# Reading replacements in a nanobody against ArsR1

The target is the arsenic resistance transcriptional regulator ArsR1 from Pseudomonas putida.

Target sequence: MAVRAFPGGHMREILTPPIVFKCLADDTRARMTLLIAREGELCVCELTHALELSQPKISRHLAQLREAGILMDRRKGQWVYYRLHPEVPQWVDAMLKGVVDANQEWLSPDALRLAEMGERPQSPVACA

Starting nanobody, numbered sequentially: QVQLQESGGGLVQAGGSLRLSCTTSGFPSSAYATSWFRQAPGEEREFVGAILWYRGRTDYADSVKGRFTISRDNAKNTFYLQMNSLKTEDTAVYYCAKSYSSRGLRDPEEYDYWGQGTQVTVSS

Structure prediction before any mutation:
Amino acid sequence: MAVRAFPGGHMREILTPPIVFKCLADDTRARMTLLIAREGELCVCELTHALELSQPKISRHLAQLREAGILMDRRKGQWVYYRLHPEVPQWVDAMLKGVVDANQEWLSPDALRLAEMGERPQSPVACA
Amino acid sequence: QVQLQESGGGLVQAGGSLRLSCTTSGFPSSAYATSWFRQAPGEEREFVGAILWYRGRTDYADSVKGRFTISRDNAKNTFYLQMNSLKTEDTAVYYCAKSYSSRGLRDPEEYDYWGQGTQVTVSS
């Protein structure tokens, strides 16, 4: 695994509160970010199922969250998974986890659809 | 800068108890899961158990379920492995590890950060 110095990434501007709040002010981006924080990581097909939205719409929002530095993608075999960026500022991580804890009922429909998904991706068939 | 430090290993008689600690520092954000793995000489690392940030949910290998308990103290950034009713086959180097993703919590390749390990030896 290649190790990179923390400031050597240069991929994102520093996440300030207005940037974070503006990025998360969208219902879809808020729900997917909180669901990912709760679940650890999710792929596009899990998010389309949980949020009941089209794959192009989900992919567009993921790109925005990745570009902002809130999410990071990783590849495992042929799958792309999205997780909270490990280098998000600690206040962002704590805020997101606190929001998950405090708003479980609001997130519950999405979480239930995800939990009832019969085959989650460890295989192409599950997401195909 | 990022560190996981195990402690609490040692020699103990079968049937005894031991508590391992894993102290973490230097992480820019909290991990999704913290886990314990163990490795006996000549063998691959074996999953022992994990604790998730969300509601403190835990998962244990069948071989240790009911005997081992994982807990955490967030104020001290410390995770614990309480090992009871120890058997000679529990002899191994024990590692704590952290992951920022949830896939394959039992798979060592899914963990981003590892401690140096602490030796546990269970004598008959």

All structures and binding effects described here are computed predictions, not laboratory measurements.

## P28S + S101N + E109A

Problem: What happens with serine in CDR1, plus asparagine and alanine in CDR3?

Solution: Computed binding goes up slightly, and this mutant becomes the parent sequence. Pro28 rested against target Glu87, whereas Ser28 hydrogen-bonds to the target's Pro86 backbone. The longer Asn101 keeps serine's bond to target Arg74 and also reaches Arg83. Position 109 makes no lasting contact, and two salt bridges disappear elsewhere. No single replacement can take the credit.

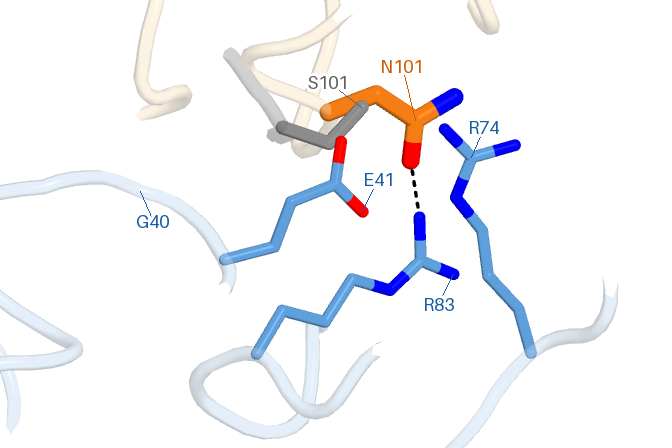
S101N beside target Arg74 and Arg83, with the old side chain gray, the new one orange and target residues blue. These views use one predicted model apiece and draw its polar contacts as dashes; a bond that most other predictions lack is treated as absent in the text.

## F27Y

Problem: Does adding a hydroxyl to this CDR1 ring matter?

Solution: It is predicted to be slightly helpful, so Tyr27 joins the parent sequence. Either ring only grazes target Gln90, leaving the gain unexplained.

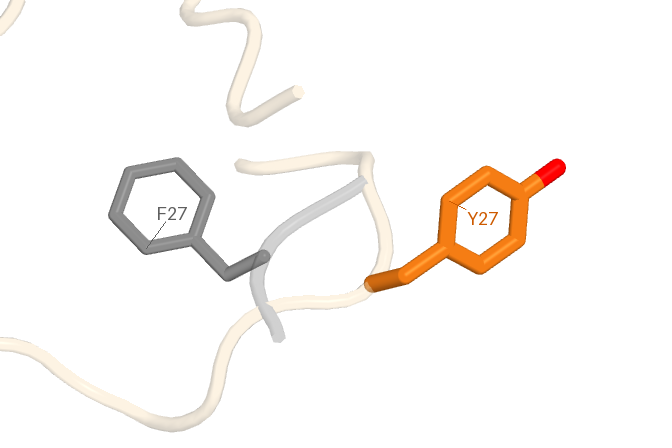
F27Y, with no target residue near enough to draw.

## T34E + Y100I + S102T

Problem: How does an acid in CDR1 combine with two branched residues in CDR3?

Solution: The combination is expected to reduce affinity. Tyr100 lay against target Arg83 and Pro86, while Ile100 meets Arg74 and Arg83. Thr102 loses serine's hydrogen bonds to target Glu41, and binder Tyr32 loses its bonds to the target backbone, which may explain the drop. Position 34 has no lasting target contact.

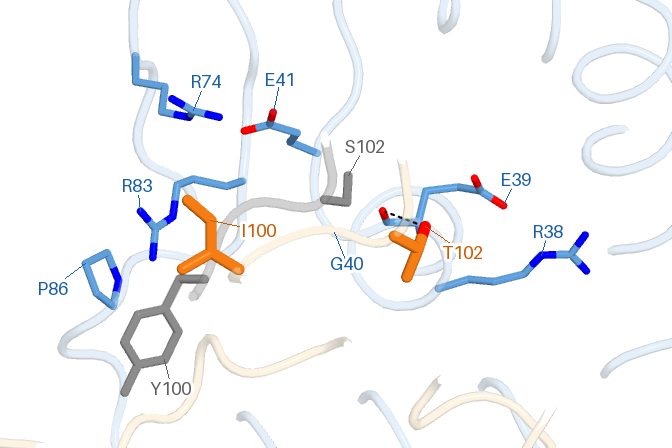
S102T and Y100I near target Glu39, Glu41, Arg74 and Arg83.

## S30R + Y100I + G104W

Problem: What if Ile100 comes with larger side chains in CDR1 and CDR3?

Solution: Computed binding goes up, and all three replacements enter the parent sequence. Where glycine made no stable contact, Trp104 spreads across target Lys76, Tyr81, Gln122 and Pro124, plausibly burying more surface. Arg30 trades serine's bond to target Lys97 for a salt bridge with Asp93 and bonds to the His85 and Pro86 backbone. Ile100 only brushes target Pro86.

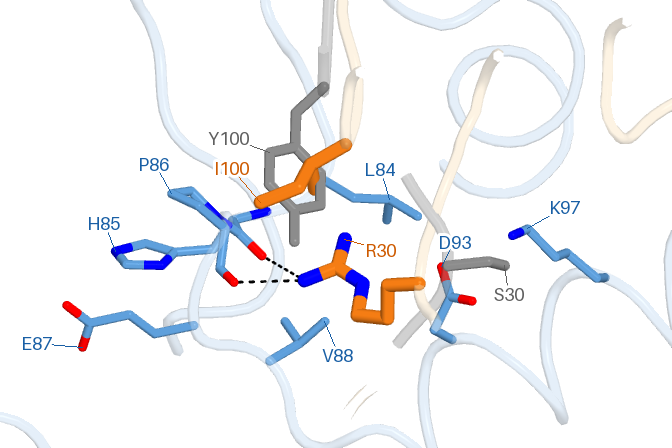
S30R and Y100I near target His85, Pro86, Asp93 and Lys97.

## N101Y + W104Q

Problem: Can CDR3 carry its ring at 101 and its amide at 104?

Solution: This is predicted to be very harmful. No reliable bound arrangement emerges, so new contacts cannot be read. The mutant gives up both tryptophan's packing and Asn101, which hydrogen-bonded to target Arg83 and the Leu84 backbone.

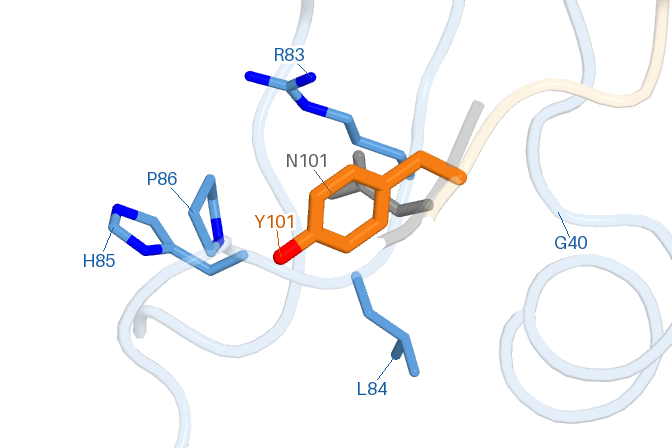
N101Y near target Arg83 and Leu84.

## R30N + N101H + W104V

Problem: What follows from shrinking binder positions 30 and 104 and placing histidine at 101?

Solution: Computed binding goes down sharply, and the nanobody's placement becomes uncertain. Asparagine cannot reproduce arginine's salt bridge to target Asp93, and valine offers much less surface than tryptophan, but the effects cannot be separated.

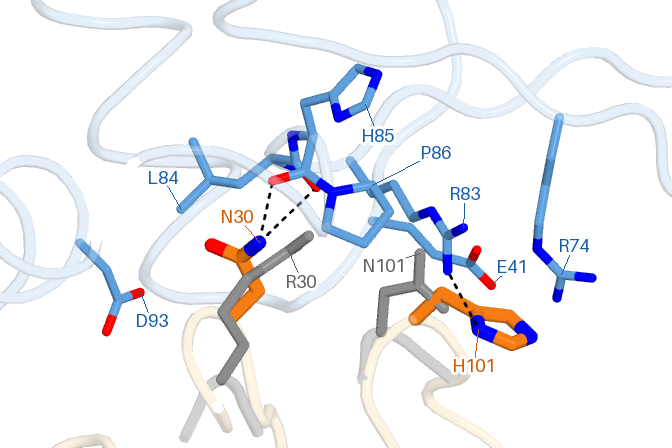
R30N and N101H near target Arg83 and Asp93, with the old binder overlaid on the new pose.

## R30L + Y54F + N101S

Problem: How does one replacement in each CDR fare?

Solution: This mutant is expected to reduce affinity. Leu30 still touches target Asp93 but cannot pair with its charge. Ser101 holds target Arg83 yet misses the Leu84 backbone. Phe54 gives up tyrosine's hydrogen bond to target Arg38 while nestling against Arg38, Val100 and Gln104.

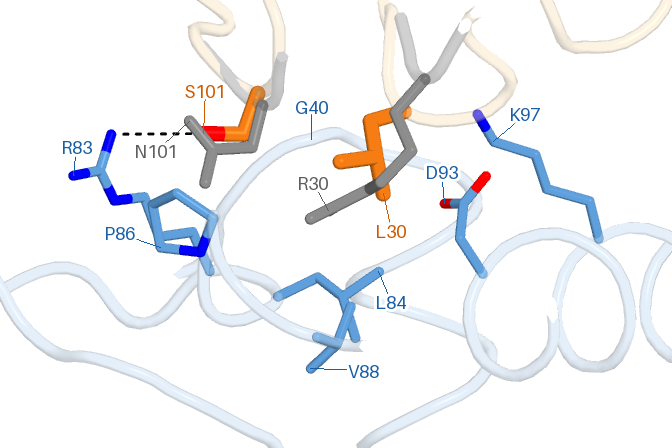
R30L and N101S near target Arg83, Leu84 and Asp93.

## R30S + Y54F

Problem: What if Phe54 instead accompanies a return to serine at 30?

Solution: The pair is expected to enhance affinity slightly, and both enter the parent sequence. Ser30 only skims target Asp93 and Lys97, so arginine's salt bridge appears dispensable. Phe54 again adds target Gln104 to its helical packing partners. The preceding mutant's loss therefore probably came from Leu30 or Ser101.

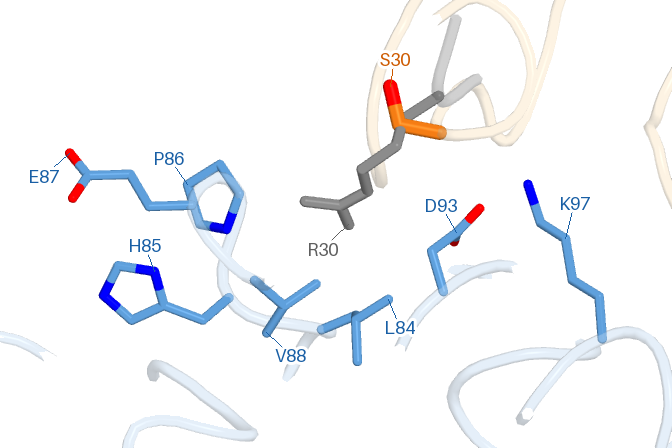
R30S near target Pro86, Asp93 and Lys97.

## Y27F + R55G + W104G

Problem: What do glycines in CDR2 and CDR3 do alongside Phe27?

Solution: Computed binding goes down steeply, with no trustworthy model of the complex. Glycine can supply neither Arg55's hydrogen bond to target Gln104 nor Trp104's packing, which in the parent sequence now covers target Glu41, Lys76 and Tyr81.

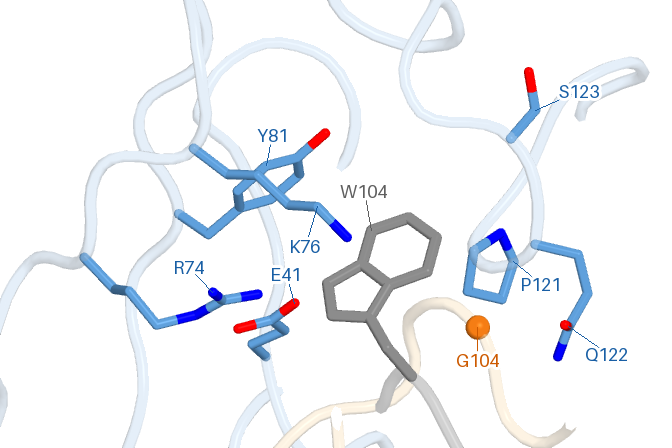
W104G near target Glu41, Lys76 and Tyr81.

## N101L + R103V + W104S

Problem: How does CDR3 respond to two aliphatic residues and a serine?

Solution: The set is predicted to be very harmful, and the docking is unresolved. Besides Asn101 and Trp104, it removes Arg103, which engaged target Glu41 and formed a salt bridge with Glu46. Aliphatic side chains cannot make such polar links, though each replacement's share is unknown.

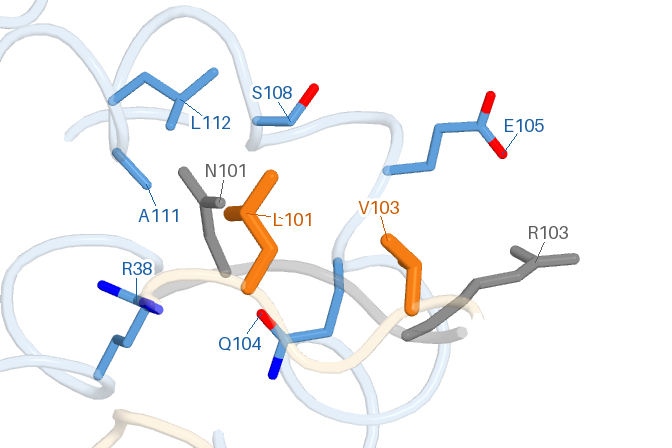
R103V and N101L near target Arg38, Gln104 and Glu105, with the old binder overlaid on the new pose.

## N101S + W104G

Problem: What happens when these CDR3 positions regain their starting residues?

Solution: The reversal is expected to reduce affinity greatly. Ser101 bonds to target Glu41 and Arg74 in place of Arg83 and Leu84. Gly104 scarcely reaches target Lys76, which also loses its salt bridge with binder Asp107.

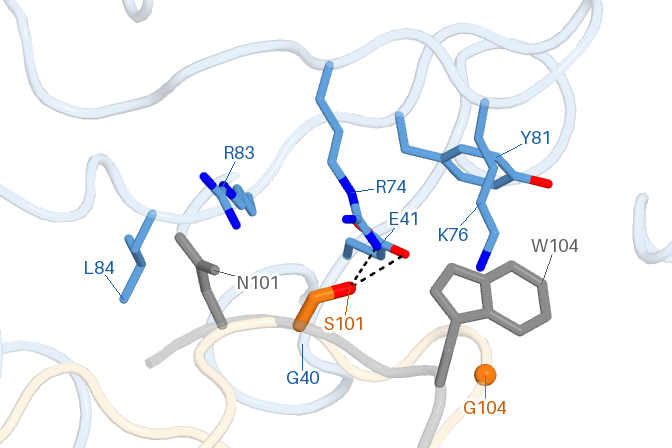
N101S and W104G near target Glu41, Arg74, Lys76 and Arg83.

## W104G

Problem: What does glycine at 104 do alone?

Solution: Computed binding goes down sharply. Packing against target Glu41, Lys76 and Tyr81 dwindles to a faint touch on Lys76, and binder Ala31, Trp53 and Asn101 lose contacts too. This isolates the value of Trp104, whose broad ring probably suits the target's aromatic ring and long side-chain stems.

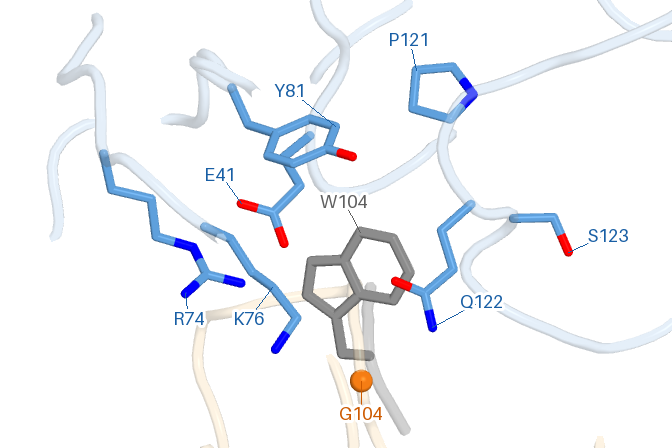
W104G beside target Glu41, Arg74, Lys76 and Tyr81.

## Y27F + R55G + N101S

Problem: With Trp104 in place, what does trimming a side chain in each CDR do?

Solution: It is predicted to be harmful, though less so than removing tryptophan. Phe27 loosens the packing that Tyr27 now makes with target Gln90, Gly55 loses the bond to target Gln104, and Ser101 misses the target's Leu84 backbone. Any of these could contribute.

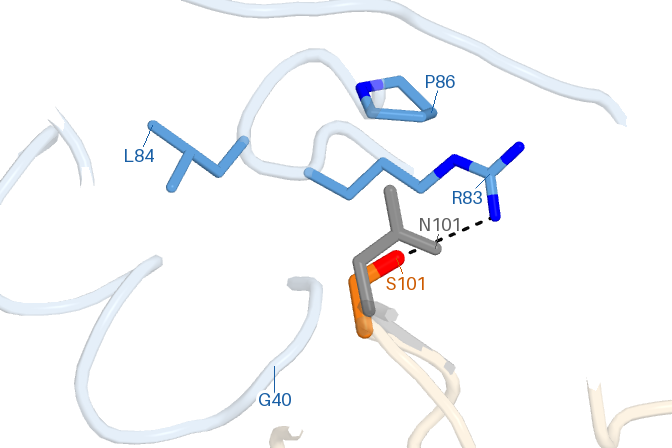
N101S near target Arg83 and Leu84.

## Y27F + N101S + W104D

Problem: How does an acid at 104 fare alongside Phe27 and Ser101?

Solution: This mutant is expected to reduce affinity greatly. Asp104 forms a salt bridge with target Lys76, but binder Asp107 loses its own, and binder Arg103 loosens on target Glu41. Phe27 meets target Pro89 and Gln90, while Ser101 again misses target Leu84. A charge pair seems a poor substitute for the ring.

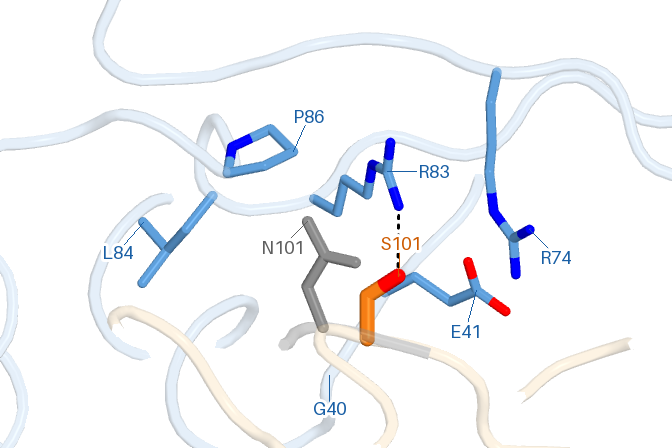
N101S beside target Arg74, Arg83 and Leu84.

## Y27F + F54N + W104G

Problem: What comes of replacing an aromatic residue in each CDR?

Solution: Computed binding goes down greatly, leaving no dependable binding geometry. W104G alone could account for that, so the effects of Phe27, and of removing Phe54 from target Arg38, Val100 and Gln104, remain unclear.

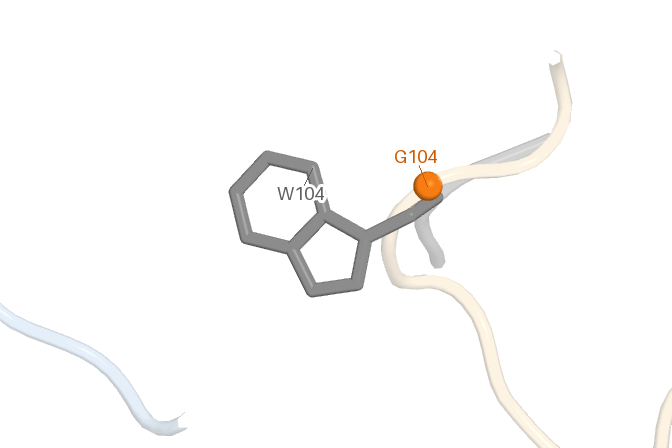
W104G, with the old binder overlaid on the new pose and no target residue near enough to draw.

## What ArsR1 wants from a binder

The best design is the R30S + Y54F mutant, whose computed binding is far above the start's. Overall it carries F27Y + P28S + Y54F + Y100I + S101N + G104W + E109A.

Final sequence: QVQLQESGGGLVQAGGSLRLSCTTSGYSSSAYATSWFRQAPGEEREFVGAILWFRGRTDYADSVKGRFTISRDNAKNTFYLQMNSLKTEDTAVYYCAKSINSRWLRDPAEYDYWGQGTQVTVSS

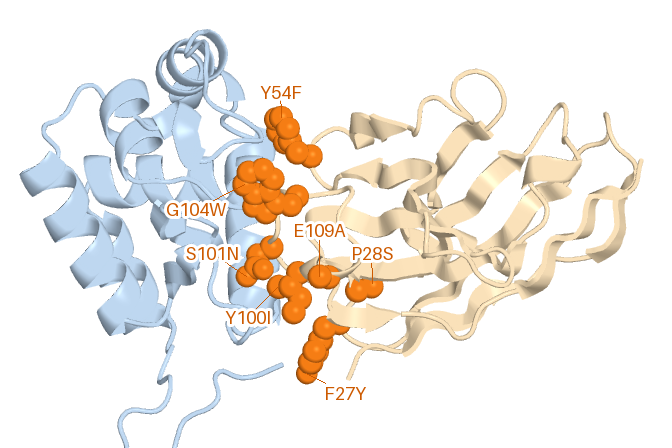
The final complex, with the target pale blue, the binder pale orange and side chains that differ from the start as orange spheres.

The predictions most clearly favor tryptophan at binder position 104, covering target Glu41, Lys76 and Tyr81. They also appear to favor asparagine at 101, linking target Arg83 and the Leu84 backbone, although that position is never changed alone. Tyrosine has a slight edge over phenylalanine at 27.

The confidently modelled final interface also sets the binder's aromatic Tyr32, Trp53 and Phe54 against target Ala37 to Gly40 and the helix bearing Lys97 and Val100, with binder Arg55 bonding to target Gln104. Opposite charges pair binder Arg103 with target Glu46, and binder Asp107 and Glu110 with target Lys76. These roles are inferred from contacts rather than tested singly.

The predictions disfavor smaller or polar residues at 104 and combinations that strip the hydrogen bonds around 101 to 103. They give little reason to chase an extra salt bridge, least of all at the cost of broad aromatic packing.